Mutating a minibinder against a bacterial MFS transporter permease

The target was a bacterial protein annotated as an MFS transporter permease, and the sequence used may be just one domain of it. The binding site took in a short helix, the exposed edge of a beta sheet and the loops nearby, with a hydrophobic patch between helix and sheet.

Target sequence: MNENGEWYNKHGKFEHPKIIKHFHASIRKDDSGYYVFQESDECIEKVYFPYKDTAIFVFDIKEGKDILLKLNNNDTIKLDPEQLFEKDDKLFLKTDDHLVKFTDRALLKISKFFQEKRGHLFFKIKGRSYPV

Starting minibinder, 91 residues: VRTRTFTLKTDDDTITLTLTLEDLGGGRARATLTINDDDDDDDEVIVFEVDKNAPRSRSSVIALLIYGEPVPYSASASDDDVRVEREPRRQ

Predicted complex (target, then binder):
Amino acid sequence: MNENGEWYNKHGKFEHPKIIKHFHASIRKDDSGYYVFQESDECIEKVYFPYKDTAIFVFDIKEGKDILLKLNNNDTIKLDPEQLFEKDDKLFLKTDDHLVKFTDRALLKISKFFQEKRGHLFFKIKGRSYPV
Amino acid sequence: VRTRTFTLKTDDDTITLTLTLEDLGGGRARATLTINDDDDDDDEVIVFEVDKNAPRSRSSVIALLIYGEPVPYSASASDDDVRVEREPRRQ
């Protein structure tokens, strides 16, 4: 899994949308890291995979009363502006359970809420500004 | 020729994976993985060469998709380089 939540193997980029949807929906975490969880009648299987920073990504946002973040694992969380931070030109959200990363596509959708002042980045929503 | 079928289910979709092993001689086999979904228009086929015995019950089809090569199950969850962990389901 690359830095935008895309799957690559030794044959190159893996591009089967329904299988990829299954992988994302099956991502779980333990003390050893992120894995794809598979359960059958006979066994439980954990397939660990290489990833950079995290395996949990914001794929989409939905604006309303609050900003809702649609994650690659089908979870929806509320954006907490105090938990946003930037590192190496990448945007992250720290939650209790995960480090969540914005994909390049999701970053474009949320970019309208950002303002730069004197070299410092701020997230602005509902008349409040939060340092990033 | 040996053929095994695997089913991946989500809430909305069912995907069928068919793994066919063809003996090439010399302890080598050709693995053909066919990926079928409900739409059938976009079937994918992945072909690769493996050790004849590698894709037995000691390897994962999910890991095959993720890594693009056979990955054996770990004998122990405490191994440093565990890529695949499997446990018998008990009910």

All structures and binding outcomes here were predicted by computation, and none was measured in an experiment.

At the start, the binder's helix laid I62, L65 and I66 on the patch around target F23, V36 and V47. Its last strand and flanking loops, from R83 to R89, paired with the target's sheet edge, while its first strands leaned on the target's helix. Each design added binder mutations to the parent, meaning the best design so far.

The first design was G68D+R83W+R89S. The backbones of G68 and R83 had hydrogen-bonded to target H11 and Y48, respectively, and R89 had lain along the target's E39 to C43 turn, forming a salt bridge with E39. Predicted affinity decreased. No reliable binding pose emerged, so losing the salt bridge was only one possible cause.

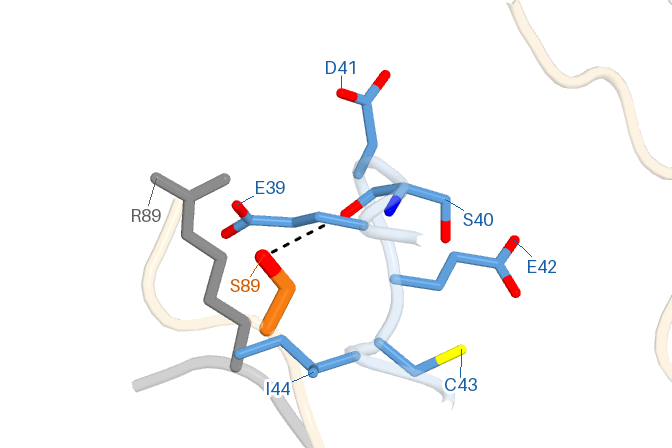
R89S beside target E39 to I44, with the old side chain in gray, the new one in orange and target residues in blue. Throughout, dashed lines are the polar contacts of just the one model drawn; some don't hold up in repeat predictions, and the text doesn't count them.

S59G+P88E changed a helix serine with no lasting target contact and a proline that grazed target E42 and C43. Predicted affinity increased, and this became the parent. The G59 backbone now hydrogen-bonded to target E45, while binder S60 lost its bond to that residue and E88 stayed peripheral. Glycine may have let E45 approach the helix backbone, though neither mutation was tested alone.

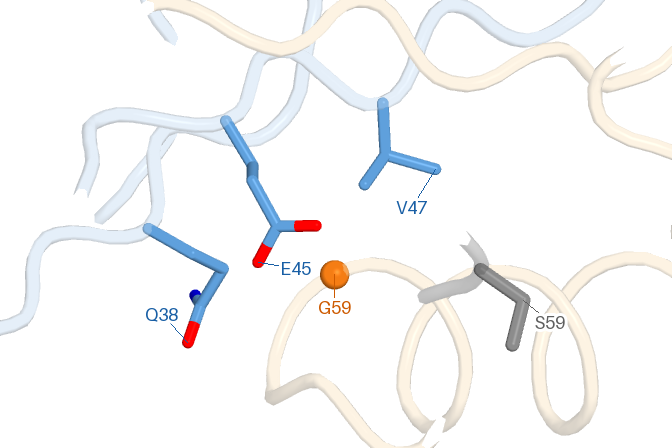
S59G near target Q38, E45 and V47, with the old binder superimposed on the new pose.

Next came E44D+Y67N. Binder E44 had hydrogen-bonded to target H16, and Y67 had both bonded to and rested against target K10. The result was a large decrease in predicted affinity. D44 still reached H16, but N67 kept only the backbone bond to K10, which suggested that the missing ring was the greater cost.

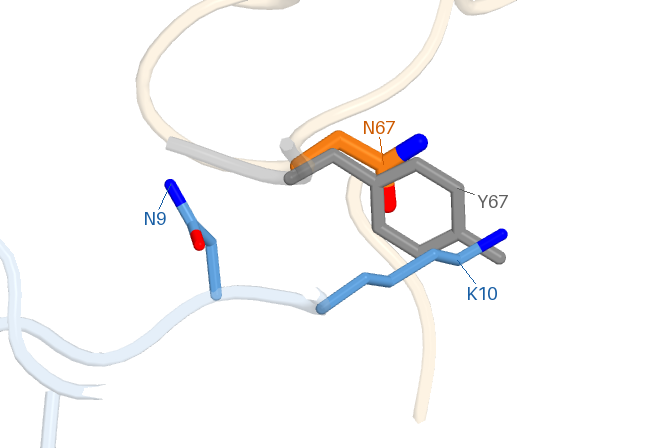
Y67N beside target N9 and K10.

L8I+T10V altered the first strand, where L8 had touched target I19 and H22, and T10 had touched target K21 and H22 and bonded to the H22 backbone. Predicted affinity went down. I8 retained only H22 and V10 only K21. Valine lacks threonine's hydroxyl and isoleucine branches earlier than leucine, so together they may have fitted the target's helix less closely.

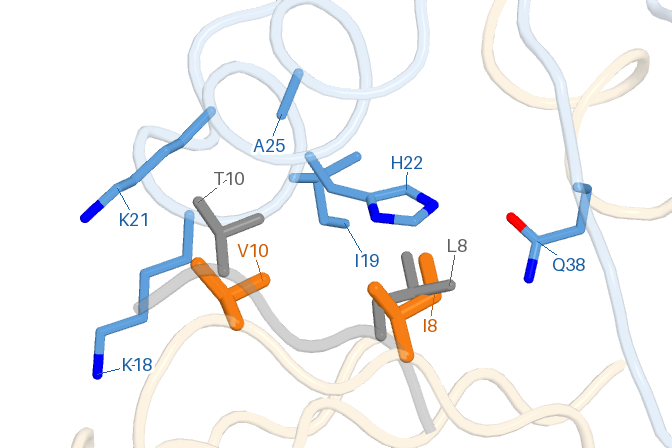
L8I+T10V against target K18, I19, K21 and H22.

In I46H+Y67N+V82A, I46 had no regular partner, Y67 had engaged target K10, and V82 had brushed target V47 to P50. Predicted affinity decreased sharply, and the binder could not be placed with confidence. Y67N was again a suspect, but there were no new contacts to judge by.

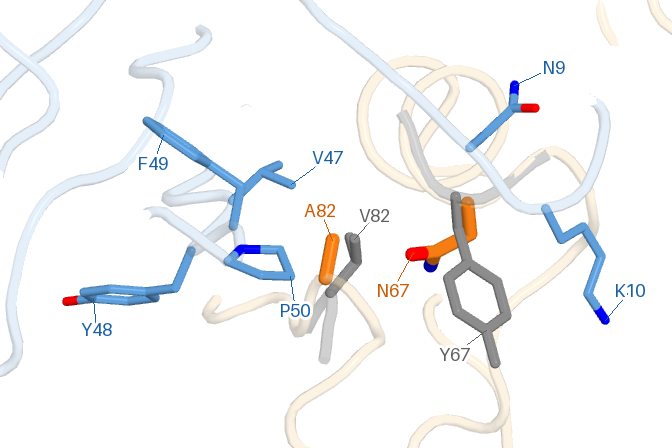
Y67N and V82A with target N9, K10 and V47 to P50.

I66F+E85R replaced an isoleucine nestled against target W7 and F23, and a glutamate that paired with the backbone of target K46 and touched Y48. A large decrease in predicted affinity followed, with no dependable pose. Phenylalanine may have crowded the patch, or arginine may have been unwelcome beside the target's lysine.

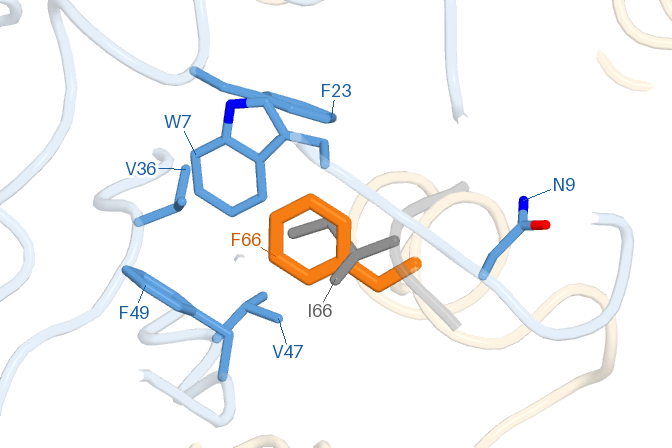
I66F among target W7, F23, V36, V47 and F49.

I15K+E69S+R89D spanned the interface: I15 had rested on target K18 and I19, E69 on target K10, and R89 on the turn bearing target E39. Predicted affinity fell steeply, and the pose was unresolved. Repulsion was a plausible cause, since the parent's pose would put lysine beside K18 and aspartate beside an acidic turn.

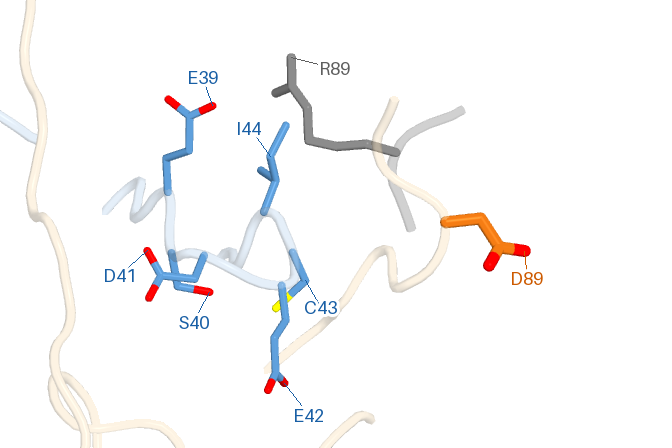
R89D at the target's E39 to I44 segment.

Before L65I+E69Q+R86M, L65 had touched target F14 and bonded through its backbone to N9, E69 had touched target K10, and R86 had lain against target C43 and E45. This design decreased predicted affinity. I65 added target I19 and F23 and Q69 bonded to K10, but M86 lost E45, and contacts from the binder's first strand shifted. These mixed changes gave no clear explanation.

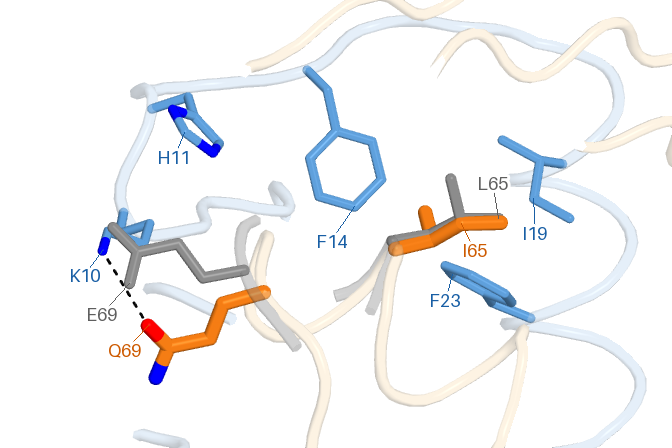
L65I and E69Q near target K10, F14, I19 and F23.

S57L+E69R+R89W changed a serine hydrogen-bonded to target E45, the glutamate on target K10 and the arginine paired with target E39. Predicted affinity decreased greatly. L57 made no stable contact, R69 sat against the like-charged K10, and W89 covered the turn without a salt bridge. The tryptophan's broad contact apparently could not make up for the polar interactions given up.

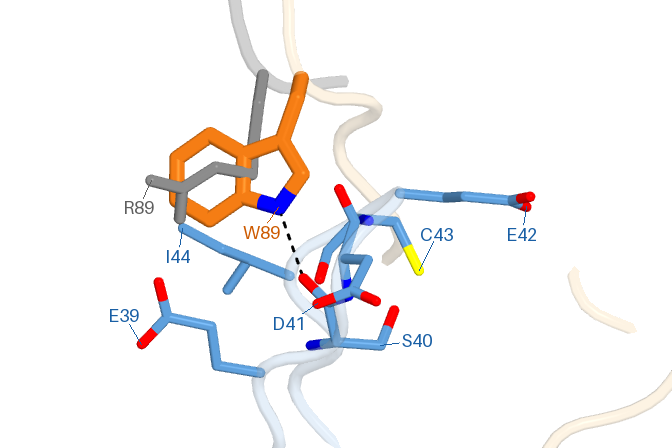
R89W along target E39 to I44.

In R58M+V82A, R58 had leaned on and hydrogen-bonded to target Q38, while V82 had only skimmed target V47 to P50. Predicted affinity rose, making this the new parent. M58 stayed on Q38 without the bond, and A82 had no persistent contact. Binder Y67 traded its side-chain contact with target K10 for P50 and the backbone of Y48. The smaller alanine may have made room for that shift, although methionine could also have contributed.

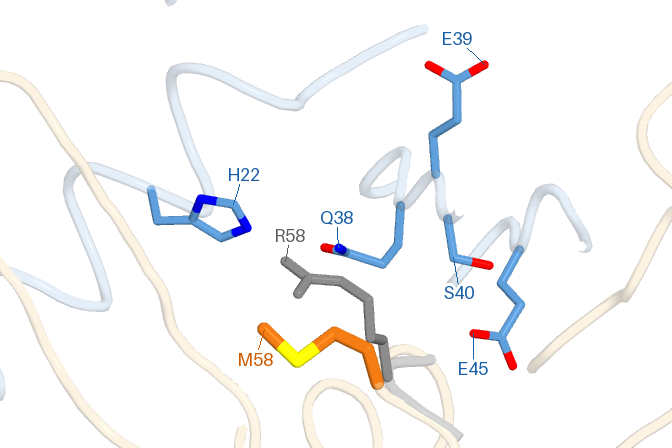
R58M with target H22, Q38, E39, S40 and E45.

R83V+E85W fell along the sheet edge, where R83 had paired with the backbone of target Y48, and E85 with that of K46 while also hydrogen-bonding to Y48. Predicted affinity decreased. Both backbone pairings survived, but W85 left Y48 and lay against K46, suggesting that side chains mattered here even with the pairing intact.

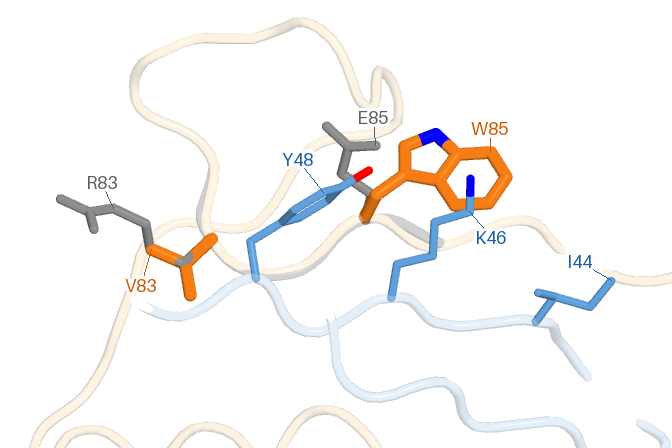
R83V+E85W opposite target I44, K46 and Y48.

D11E+E87M changed residues that had formed salt bridges, D11 with target K21 and E87 with target K46. Predicted affinity was essentially unchanged, and the parent was kept. E11 lost contact, while M87 lay against K46 and kept the backbone pairing with target I44. Either these salt bridges were worth little or the new packing offset their loss.

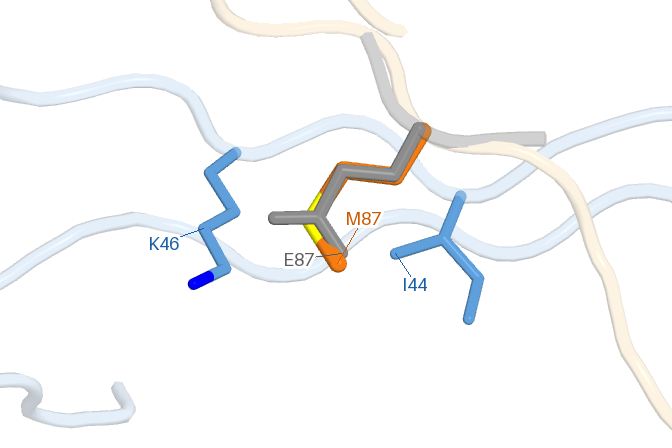
E87M beside target I44 and K46.

In T10V+I46H+E87I, T10 had touched target K21, I46 had no consistent contact, and E87 had bridged to target K46. Predicted affinity increased, and all three mutations passed into the parent. V10 touched target K18 as well as K21, H46 grazed target F14, and I87 packed against K46 with its backbone pairing preserved. Valine and isoleucine suit strands and can lie along a lysine's hydrocarbon stem, which may have helped. No single mutation could be credited, and T10V and I46H had each appeared in a losing combination.

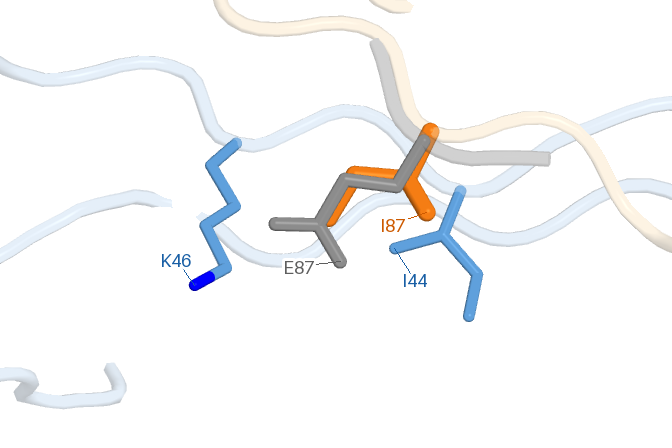
E87I beside target I44 and K46.

R28L+Y67N+V84I followed. R28 had no stable contact, Y67 had rested on target Y48 and P50 and bonded to the Y48 backbone, and V84 had touched target V47. There was a decrease in predicted affinity. L28 stayed free and I84 stayed on V47, while N67 kept the bond but touched target F49 instead. Binder G68 and E69 lost target H11 and K10, so the tyrosine may have helped position that loop.

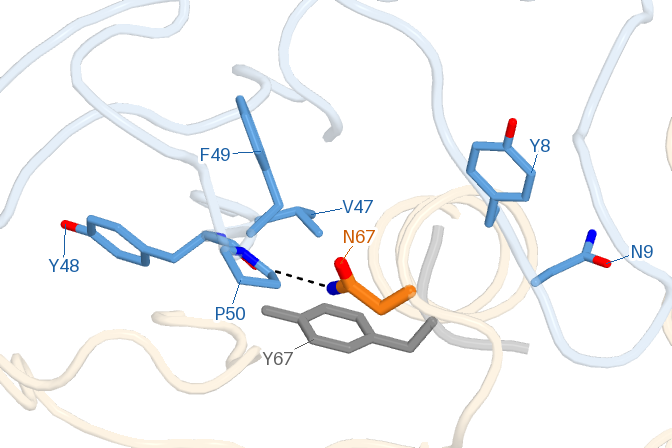
Y67N near target Y8, N9 and V47 to P50.

L8I+G59A+Y73A involved L8, which had touched target H22, and G59 and Y73, both hydrogen-bonded to target E45. Predicted affinity dropped a long way. I8 kept H22, but A59 merely pressed against E45 and A73 no longer reached it. Depriving that glutamate of hydrogen-bond partners was the likely cost.

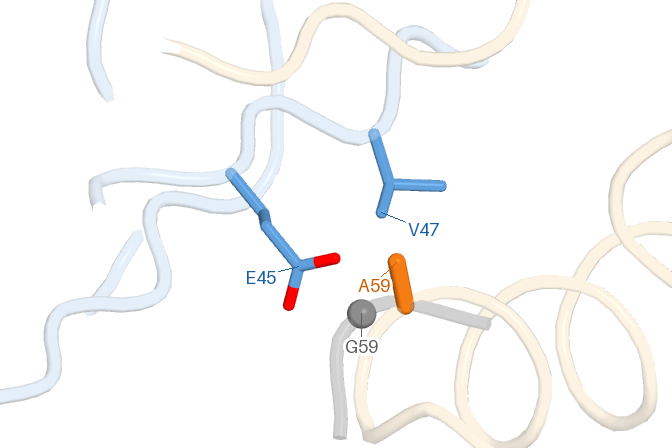
G59A next to target E45 and V47.

With I15L+G59N+E85R, I15 had sat on target K18 and I19, G59 had bonded to target E45, and E85 had bonded to target K46 and Y48 while lying near the like-charged D30. The decrease in predicted affinity was large. L15 kept its partners and added target H16, and R85 lost Y48 but reached target C43 and I44. N59 lost E45, as did binder S57, so a side chain at position 59 may have dislodged the start of the helix.

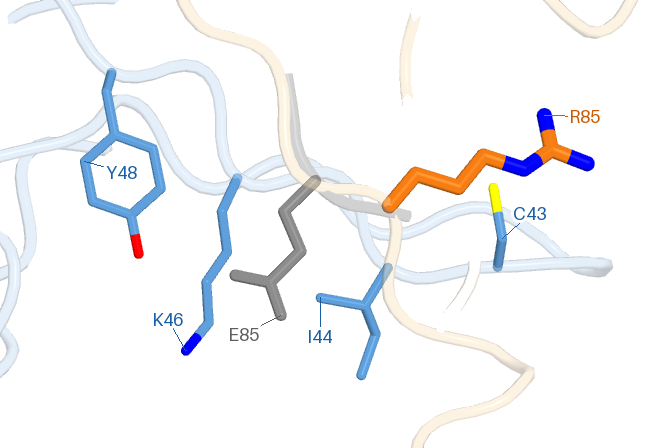
E85R with target C43, I44, K46 and Y48.

S57N+D81G replaced the serine bonded to target E45 and a loop aspartate with no regular contact. Predicted affinity decreased. N57 touched E45 without bonding to it, G81 remained out of contact, and binder I87 lost its packing on target K46. The short serine was probably better placed to donate the hydrogen bond.

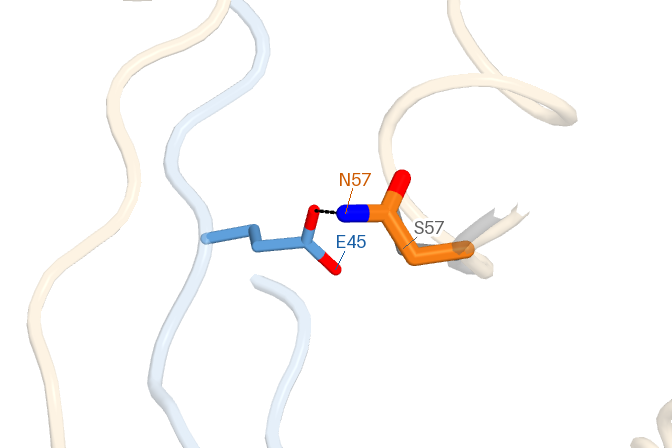
S57N beside target E45.

In D11S+I15D+Y73F, D11 had bridged to target K21, I15 had covered target K18 and I19, and Y73 had bonded to target E45. Predicted affinity was far lower. S11 only brushed target H22, D15 hardly met K18, and F73 lost contact altogether. Removing both a hydrophobic contact and the tyrosine hydroxyl probably contributed, though their effects could not be separated.

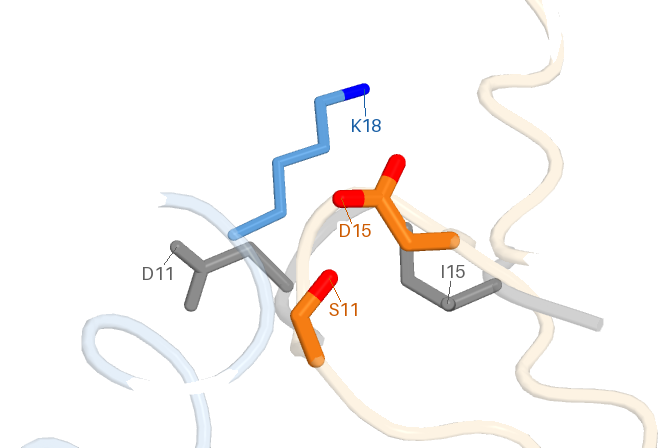
D11S and I15D near target K18, with the old binder superimposed on the new pose.

Y67N+D81G changed the tyrosine on target Y48 and P50, along with the uninvolved loop aspartate. Predicted affinity decreased substantially. N67 made only glancing contact with target N9 and K10, and G81 with Y48 and P50. Asparagine again seemed a poor substitute for the ring, and glycine may also have loosened its loop.

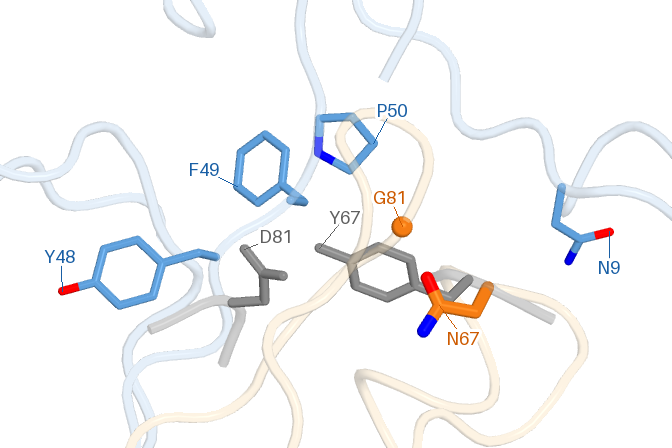
Y67N+D81G with target N9, Y48, F49 and P50.

The best design overall was T10V+I46H+R58M+S59G+V82A+E87I+P88E. Its predicted affinity was far higher than that of the starting design, and its interface was modelled with confidence.

Final sequence: VRTRTFTLKVDDDTITLTLTLEDLGGGRARATLTINDDDDDDDEVHVFEVDKNAPRSMGSVIALLIYGEPVPYSASASDDDARVERIERRQ

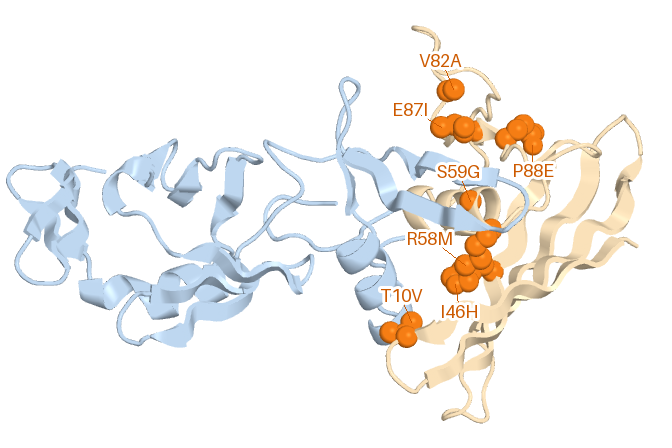
The whole final complex, with the target in pale blue, the binder in pale orange and side chains that differ from the start as orange spheres.

The predictions favored a binder with aliphatic side chains at I62, L65 and I66 over the patch around target F23, and with backbone pairing from positions 83 to 89 along the target's sheet edge. Target E45 was best served by hydrogen bonds from binder S57, Y73 and the backbone of a glycine at 59. Tyrosine was preferred at 67 against target Y48 and P50, glutamate at 85 beside target Y48, and arginine at 89 against the acidic turn. Around this core, the best design placed nonpolar V10 and I15 on the target's helix, M58 on target Q38 and I87 on target K46, with aspartates facing target K18 and K21.

The predictions disfavored designs that put a side chain at binder position 59, asparagine at 67, a charge at 15, or arginine or tryptophan at 85, as well as those that removed the hydroxyls at 57 or 73 or replaced E69 or R89. Because mutations always came in groups, these preferences were inferences, firmest where the same pattern recurred in different combinations.